# Side-chain replacements in a minibinder against Pseudomonas VirK

The site on the Pseudomonas VirK protein poses a problem of mixed chemistry. Its strands and flanking loops expose aromatic and aliphatic groups among arginines, aspartates and threonines, so a binder has to cover nonpolar surface while accommodating polar groups that would otherwise face water.

Target sequence: MKPCYAAALLAFSLPGLAHAGDALPTYSAITQALNTGESVAVVIDLGQCKSSIAGAEPSKTKGGKRIDAYRITPDGTLAFSDTHFSLDRDNKPIEQFIRYQIRSNGTATFSMTTLNVPGYQQVGSPVSYDCAVGKGLSFFTS

Starting minibinder, 83 residues: MNIKAILEADDKFGFILILIDGKPLNLMYDINENNAVNMSSVPDVIAERDPEGKIAYITFTFEGKRYLATINLEAKEITVREL

All structures and binding outcomes here are computed predictions, with no experiment behind them. Each step compares one replacement in the binder with the parent sequence, meaning the best design up to that point.

## 1. L19I

Under L19I, the interface is predicted to become stronger. Leucine and isoleucine at this position in binder strand 2 both rest against target Tyr120, so the contacts do not explain the gain, although β-branched residues generally suit strands. Ile19 is carried forward.

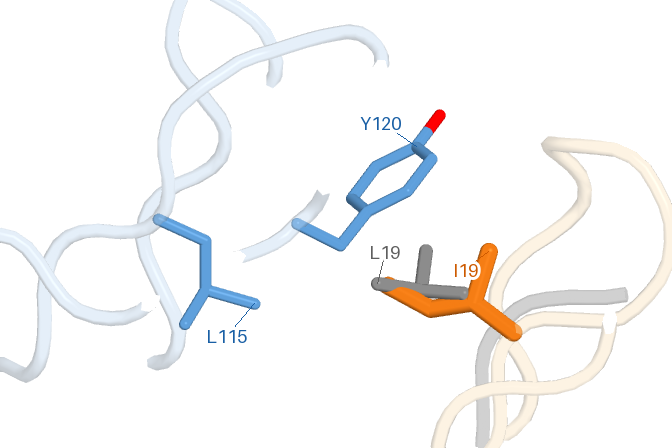
L19I with target Leu115 and Tyr120, showing the old side chain in gray, the new one in orange and target residues in blue. Throughout, dashed lines are the polar contacts of just the one model drawn; some don't hold up in repeat predictions, and the text doesn't count them.

## 2. N38A

Once N38A is introduced, predicted binding is neither tighter nor weaker. Either residue in binder strand 4 only grazes target Ala69, suggesting that the amide contributes little. The parent sequence stands.

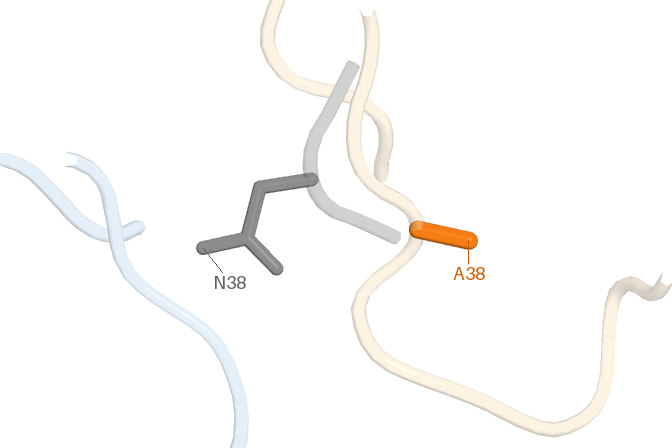
N38A, with the old binder laid onto the new pose and no target residue close enough to draw.

## 3. M28I

It would seem that M28I leaves predicted affinity higher. Met28, in binder strand 3, lies against target Arg71 and Ala79, whereas Ile28 meets Ala79 and Phe80. Hydrogen bonds appear from binder Asp10 to target Gln101 and from binder Lys12 to target Thr77. Binder Phe13 also reaches Thr77, while Phe15 loses target Phe80 and Ser81. The shorter, branched side chain may let the neighboring surfaces settle differently. Ile28 is retained.

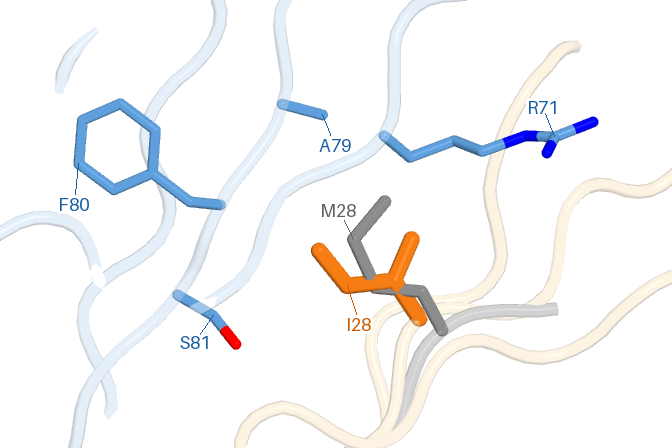
M28I with target Arg71, Ala79, Phe80 and Ser81.

## 4. I16F

I16F is predicted to be strongly unfavorable for binding. Both residues make only marginal contact with target Phe97, and binder Phe13 loses its contact with target Gln101. That hardly accounts for so large a drop; the ring may instead disturb the binder's own packing around strand 2. Ile16 stays.

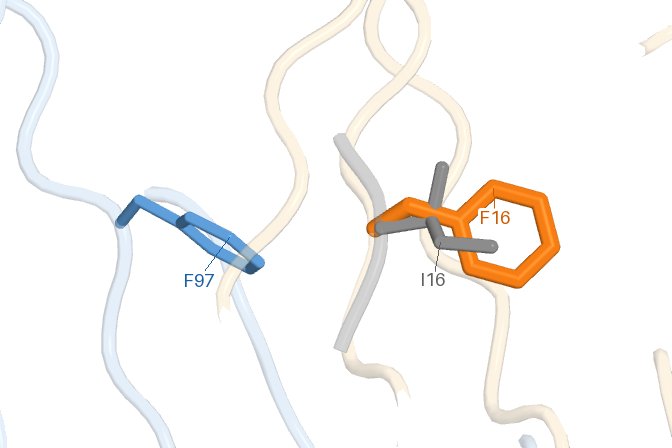
I16F with target Phe97.

## 5. E8D

Under E8D, the modelled interface becomes weaker. Glu8, in binder strand 1, runs alongside target Phe97 and Arg99 and hydrogen-bonds to Thr113. Asp8 forms a salt bridge with Arg99 but gives up Phe97 and Thr113, and binder Phe13 loses target Gln101. Since the charge is unchanged, reach appears to matter. Glu8 is kept.

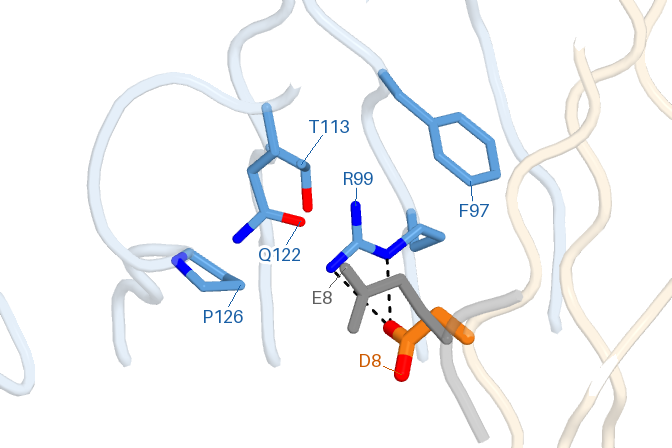
E8D with target Phe97, Arg99, Thr113, Gln122 and Pro126.

## 6. I19L

Once I19L is introduced, the design is expected to bind more weakly. Contact with target Tyr120 persists, and binder Asn26 even gains a hydrogen bond to target Thr83. The contacts again offer no explanation, but this reversal agrees with step 1, and Ile19 remains.

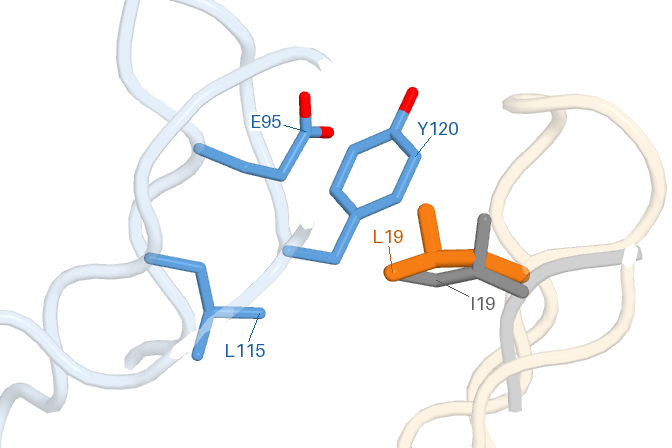
I19L with target Glu95, Leu115 and Tyr120.

## 7. L17G

L17G appears to leave computed affinity far lower. Leu17, in binder strand 2, covers target Thr83 and Phe97, while glycine scarcely reaches Phe97. Binder Ile6 shifts from target Leu115 to Thr113, and binder Asp10 loses its hydrogen bond to target Gln101. Removing the side chain probably leaves a gap over nonpolar surface and may loosen the strand. The replacement is dropped.

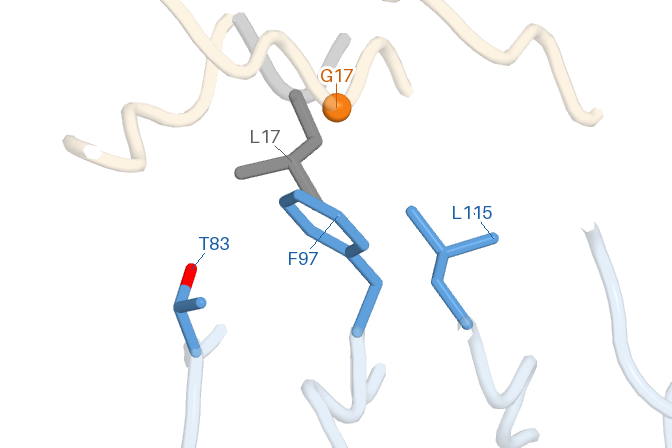
L17G with target Thr83, Phe97 and Leu115.

## 8. K4R

K4R is neutral for predicted binding. Both long side chains extend from binder strand 1 to lie against target Tyr120. Arginine adds a hydrogen bond to that residue's backbone, perhaps offset by competition from water. Lys4 stays.

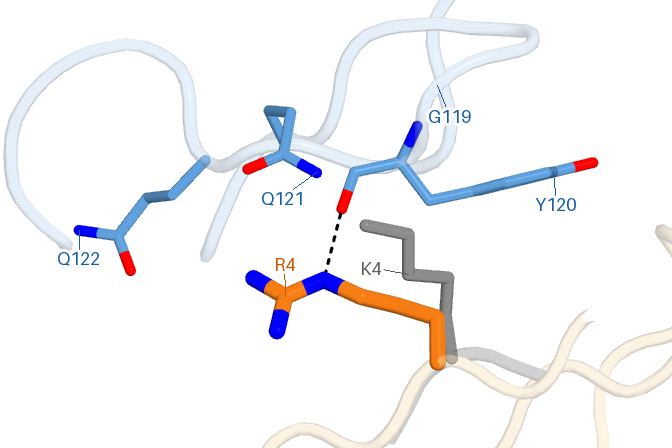
K4R with target Gly119, Tyr120, Gln121 and Gln122.

## 9. D10N

Under D10N, the interface is expected to weaken. Asp10, in a binder loop, hydrogen-bonds to target Gln101, which Asn10 merely brushes. The bond from binder Lys12 to target Thr77 also disappears. New contacts from binder Phe15 to target Phe80 and Ser81, and from binder Asn35 to target Arg71, do not compensate. The carboxylate, a stronger acceptor than the amide, may anchor this loop. Asp10 is kept.

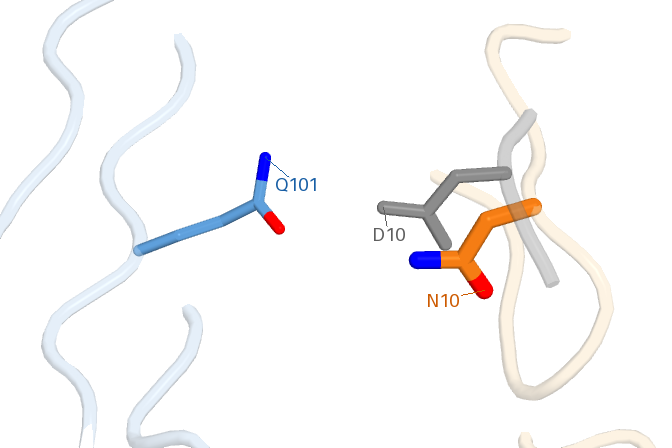
D10N with target Gln101.

## 10. L17F

Once L17F is introduced, the design becomes a much weaker binder in the prediction. The ring keeps contact with target Phe97 but exchanges Thr83 for Arg99. Together with the glycine result, this suggests a space that suits leucine's size and shape, which extra hydrophobic bulk cannot mimic. Leu17 remains.

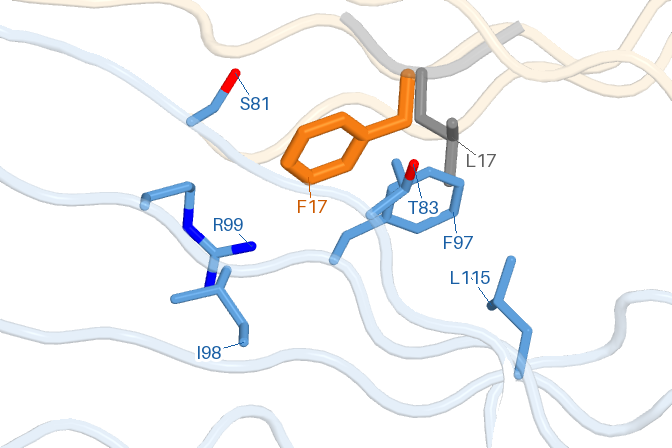
L17F with target Ser81, Thr83, Phe97, Ile98, Arg99 and Leu115.

## 11. F15M

It would seem that F15M leaves modelled affinity far lower. Phe15, in binder strand 2, spans target Ala79, Phe97, Arg99 and Gln101, whereas methionine retains only Arg99. A flexible chain probably cannot cover this central patch as a flat ring does. Gains from binder Asn26 to target Thr83 and binder Met39 to target Ser81 fall short, and Phe15 stays.

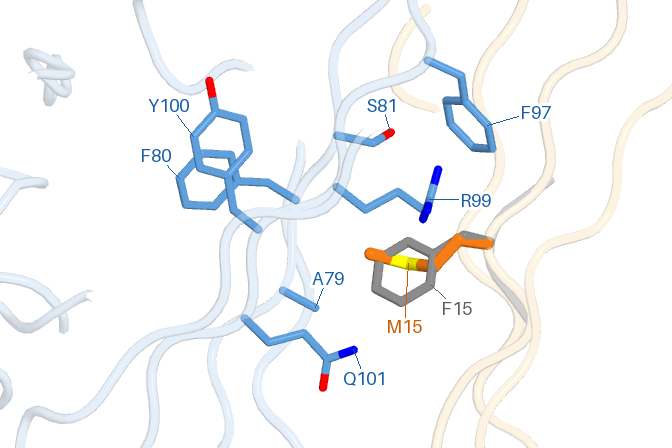
F15M with target Ala79, Phe80, Ser81, Phe97, Arg99, Tyr100 and Gln101.

## 12. N35E

N35E is computed to be favorable for binding. Asn35, in binder strand 4, has only glancing contact with target Arg71, while Glu35 forms a salt bridge with it. Added length and negative charge plausibly complement this arginine, which already pairs with binder Asp30. Glu35 joins the parent sequence.

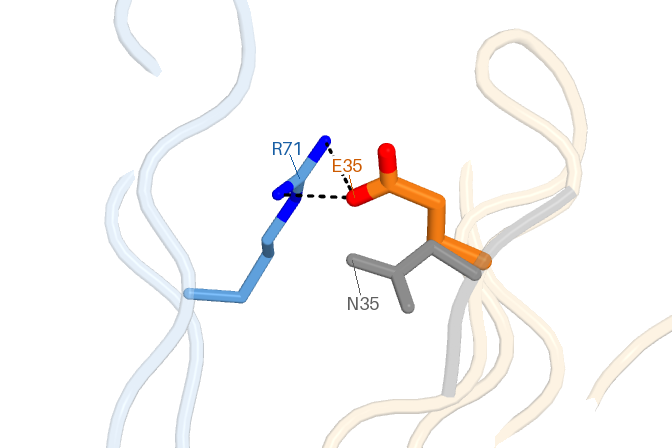
N35E with target Arg71.

## 13. N38G

Under N38G, the predicted interface becomes stronger. The position still only skims target Ala69, and the changes lie elsewhere. Binder Glu8 gains a salt bridge with target Arg99, binder Ile28 moves from target Ala79 to Tyr70, and binder Glu35 settles against target Arg71. Binder Val37 and Met39 lose target Arg71 and Ala69, respectively. Because alanine is neutral in an earlier parent sequence, glycine's backbone freedom is a likelier cause than removal of the amide. Gly38 is carried forward.

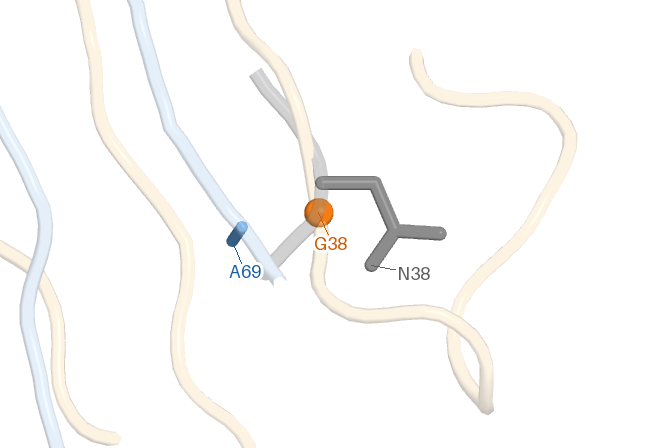
N38G with target Ala69.

## 14. M39W

Once M39W is introduced, modelled binding is neither tighter nor weaker. Met39, in a binder loop, touches target Asp68, and tryptophan extends this to Asp82 and Thr83. Binder Lys4 and Asn26 gain hydrogen bonds to the target backbone, but losses include the salt bridge from binder Glu8 to target Arg99. These changes may cancel. Met39 is kept.

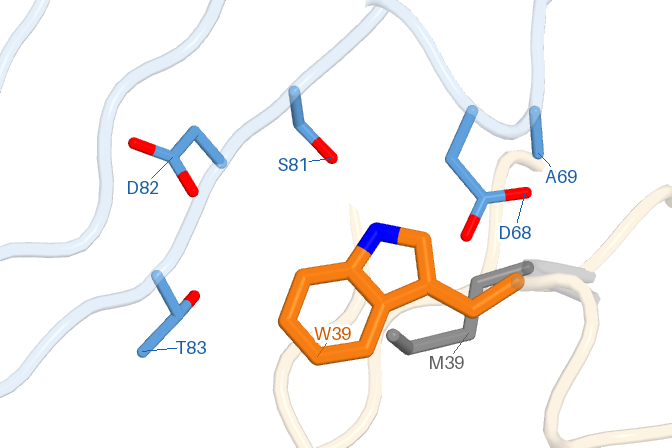
M39W with target Asp68, Ala69, Ser81, Asp82 and Thr83.

## 15. E33I

E33I appears to leave predicted affinity lower. Either residue in this binder loop sits against target Pro74. Binder Ile28 and Val37 gain packing against target Arg71 while Phe13 and Asp30 lose it, and binder Glu8 loses its salt bridge. The cost may come from this rearrangement or from removing a negative charge near Arg71. Glu33 stays.

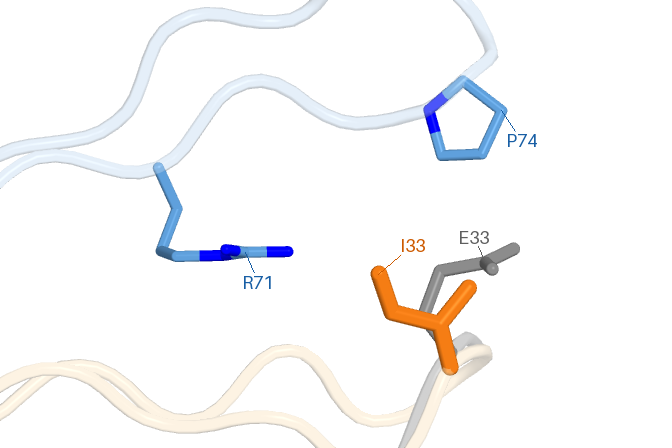
E33I with target Arg71 and Pro74.

## 16. P24D

P24D is expected to be neutral for binding. Asp24, in binder strand 3, preserves proline's contact with target Thr83 and adds a hydrogen bond to it. However, binder Asn26 loses its own bond to Thr83, and the new carboxylate lies near target Glu95, where repulsion may offset any benefit. Pro24 remains.

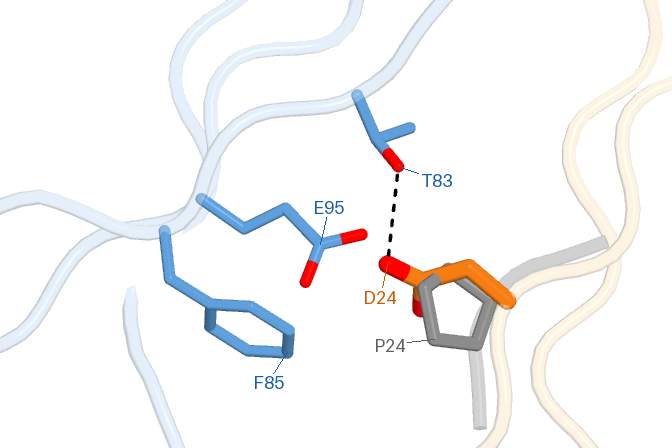
P24D with target Thr83, Phe85 and Glu95.

## 17. F13V

Under F13V, the computed interface becomes neither stronger nor weaker. Phe13, in binder strand 2, contacts target Arg71, Thr73, Thr77, Ala79 and Gln101, and valine keeps only Ala79. Valine's strand preference or new contacts, such as binder Phe15 with target Phe80, may compensate. A broad footprint thus need not make a residue essential. The parent sequence is unchanged.

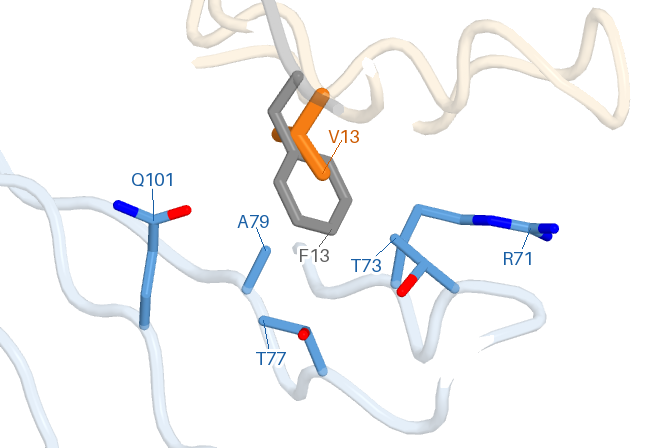
F13V with target Arg71, Thr73, Thr77, Ala79 and Gln101.

## 18. D30Q

Once D30Q is introduced, the design is predicted to bind about as tightly as before. In binder strand 3, the salt bridge to target Arg71 gives way to hydrogen bonds with Arg71 and the Ile72 backbone, plus contact with Thr73. These seem to make up for the lost ion pair. Asp30 is kept.

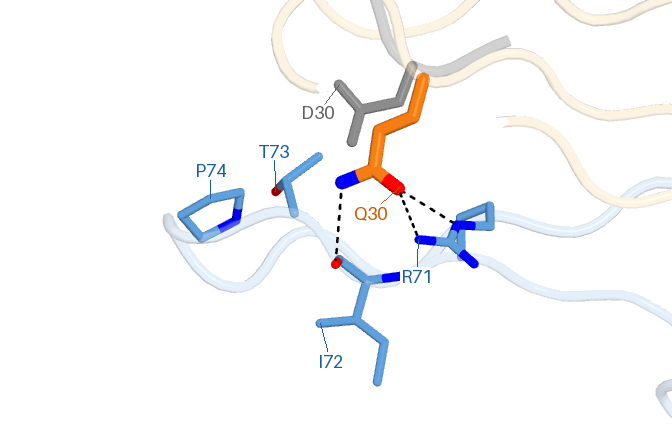
D30Q with target Arg71, Ile72, Thr73 and Pro74.

## 19. D10H

It would seem that D10H leaves predicted affinity lower. Like asparagine, histidine loses the hydrogen bond to target Gln101 and hardly meets that residue. Added packing by binder Phe15 and Ile28 does not recover the loss, which supports a role for the carboxylate. Asp10 stays.

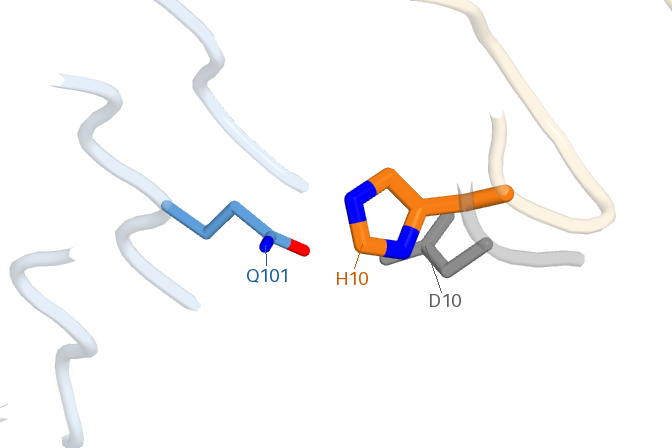
D10H with target Gln101.

## The best design and what VirK asks of a binder

The best design carries L19I/M28I/N35E/N38G. It ranks far above the start in predicted binding, and its interface is modelled with confidence.

Final sequence: MNIKAILEADDKFGFILIIIDGKPLNLIYDINENEAVGMSSVPDVIAERDPEGKIAYITFTFEGKRYLATINLEAKEITVREL

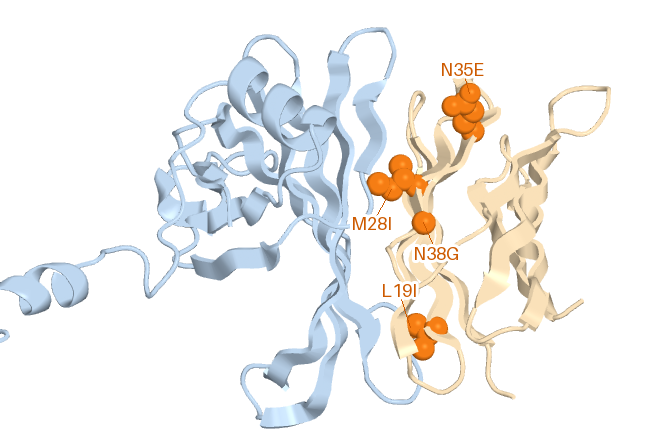
The final complex, with the target in pale blue, the binder in pale orange and side chains that differ from the start as orange spheres.

The predictions favor a closely fitted hydrophobic center on binder strand 2: an aromatic ring at position 15 across target Ala79, Phe97, Arg99 and Gln101, leucine at 17 over Thr83 and Phe97, and isoleucine at 19 against Tyr120. In strand 3, they prefer isoleucine to methionine at 28, beside target Tyr70 and Phe80.

Around this center they favor well-placed acidic side chains on the binder: Glu8 reaching target Arg99 and Thr113, Asp10 bonding to Gln101, Glu35 pairing with Arg71, and Glu33 beside Pro74. Glycine is preferred at 38, possibly for flexibility. Binder positions 4, 13, 24, 30 and 39 each tolerate the one alternative tested, without predicted benefit.

The changes most clearly disfavored are removing or enlarging the side chain at 17, replacing the ring at 15 with methionine, and introducing phenylalanine at 16. Shortening Glu8, or exchanging Asp10 or Glu33 for the nonacidic residues tested, carries a smaller predicted cost.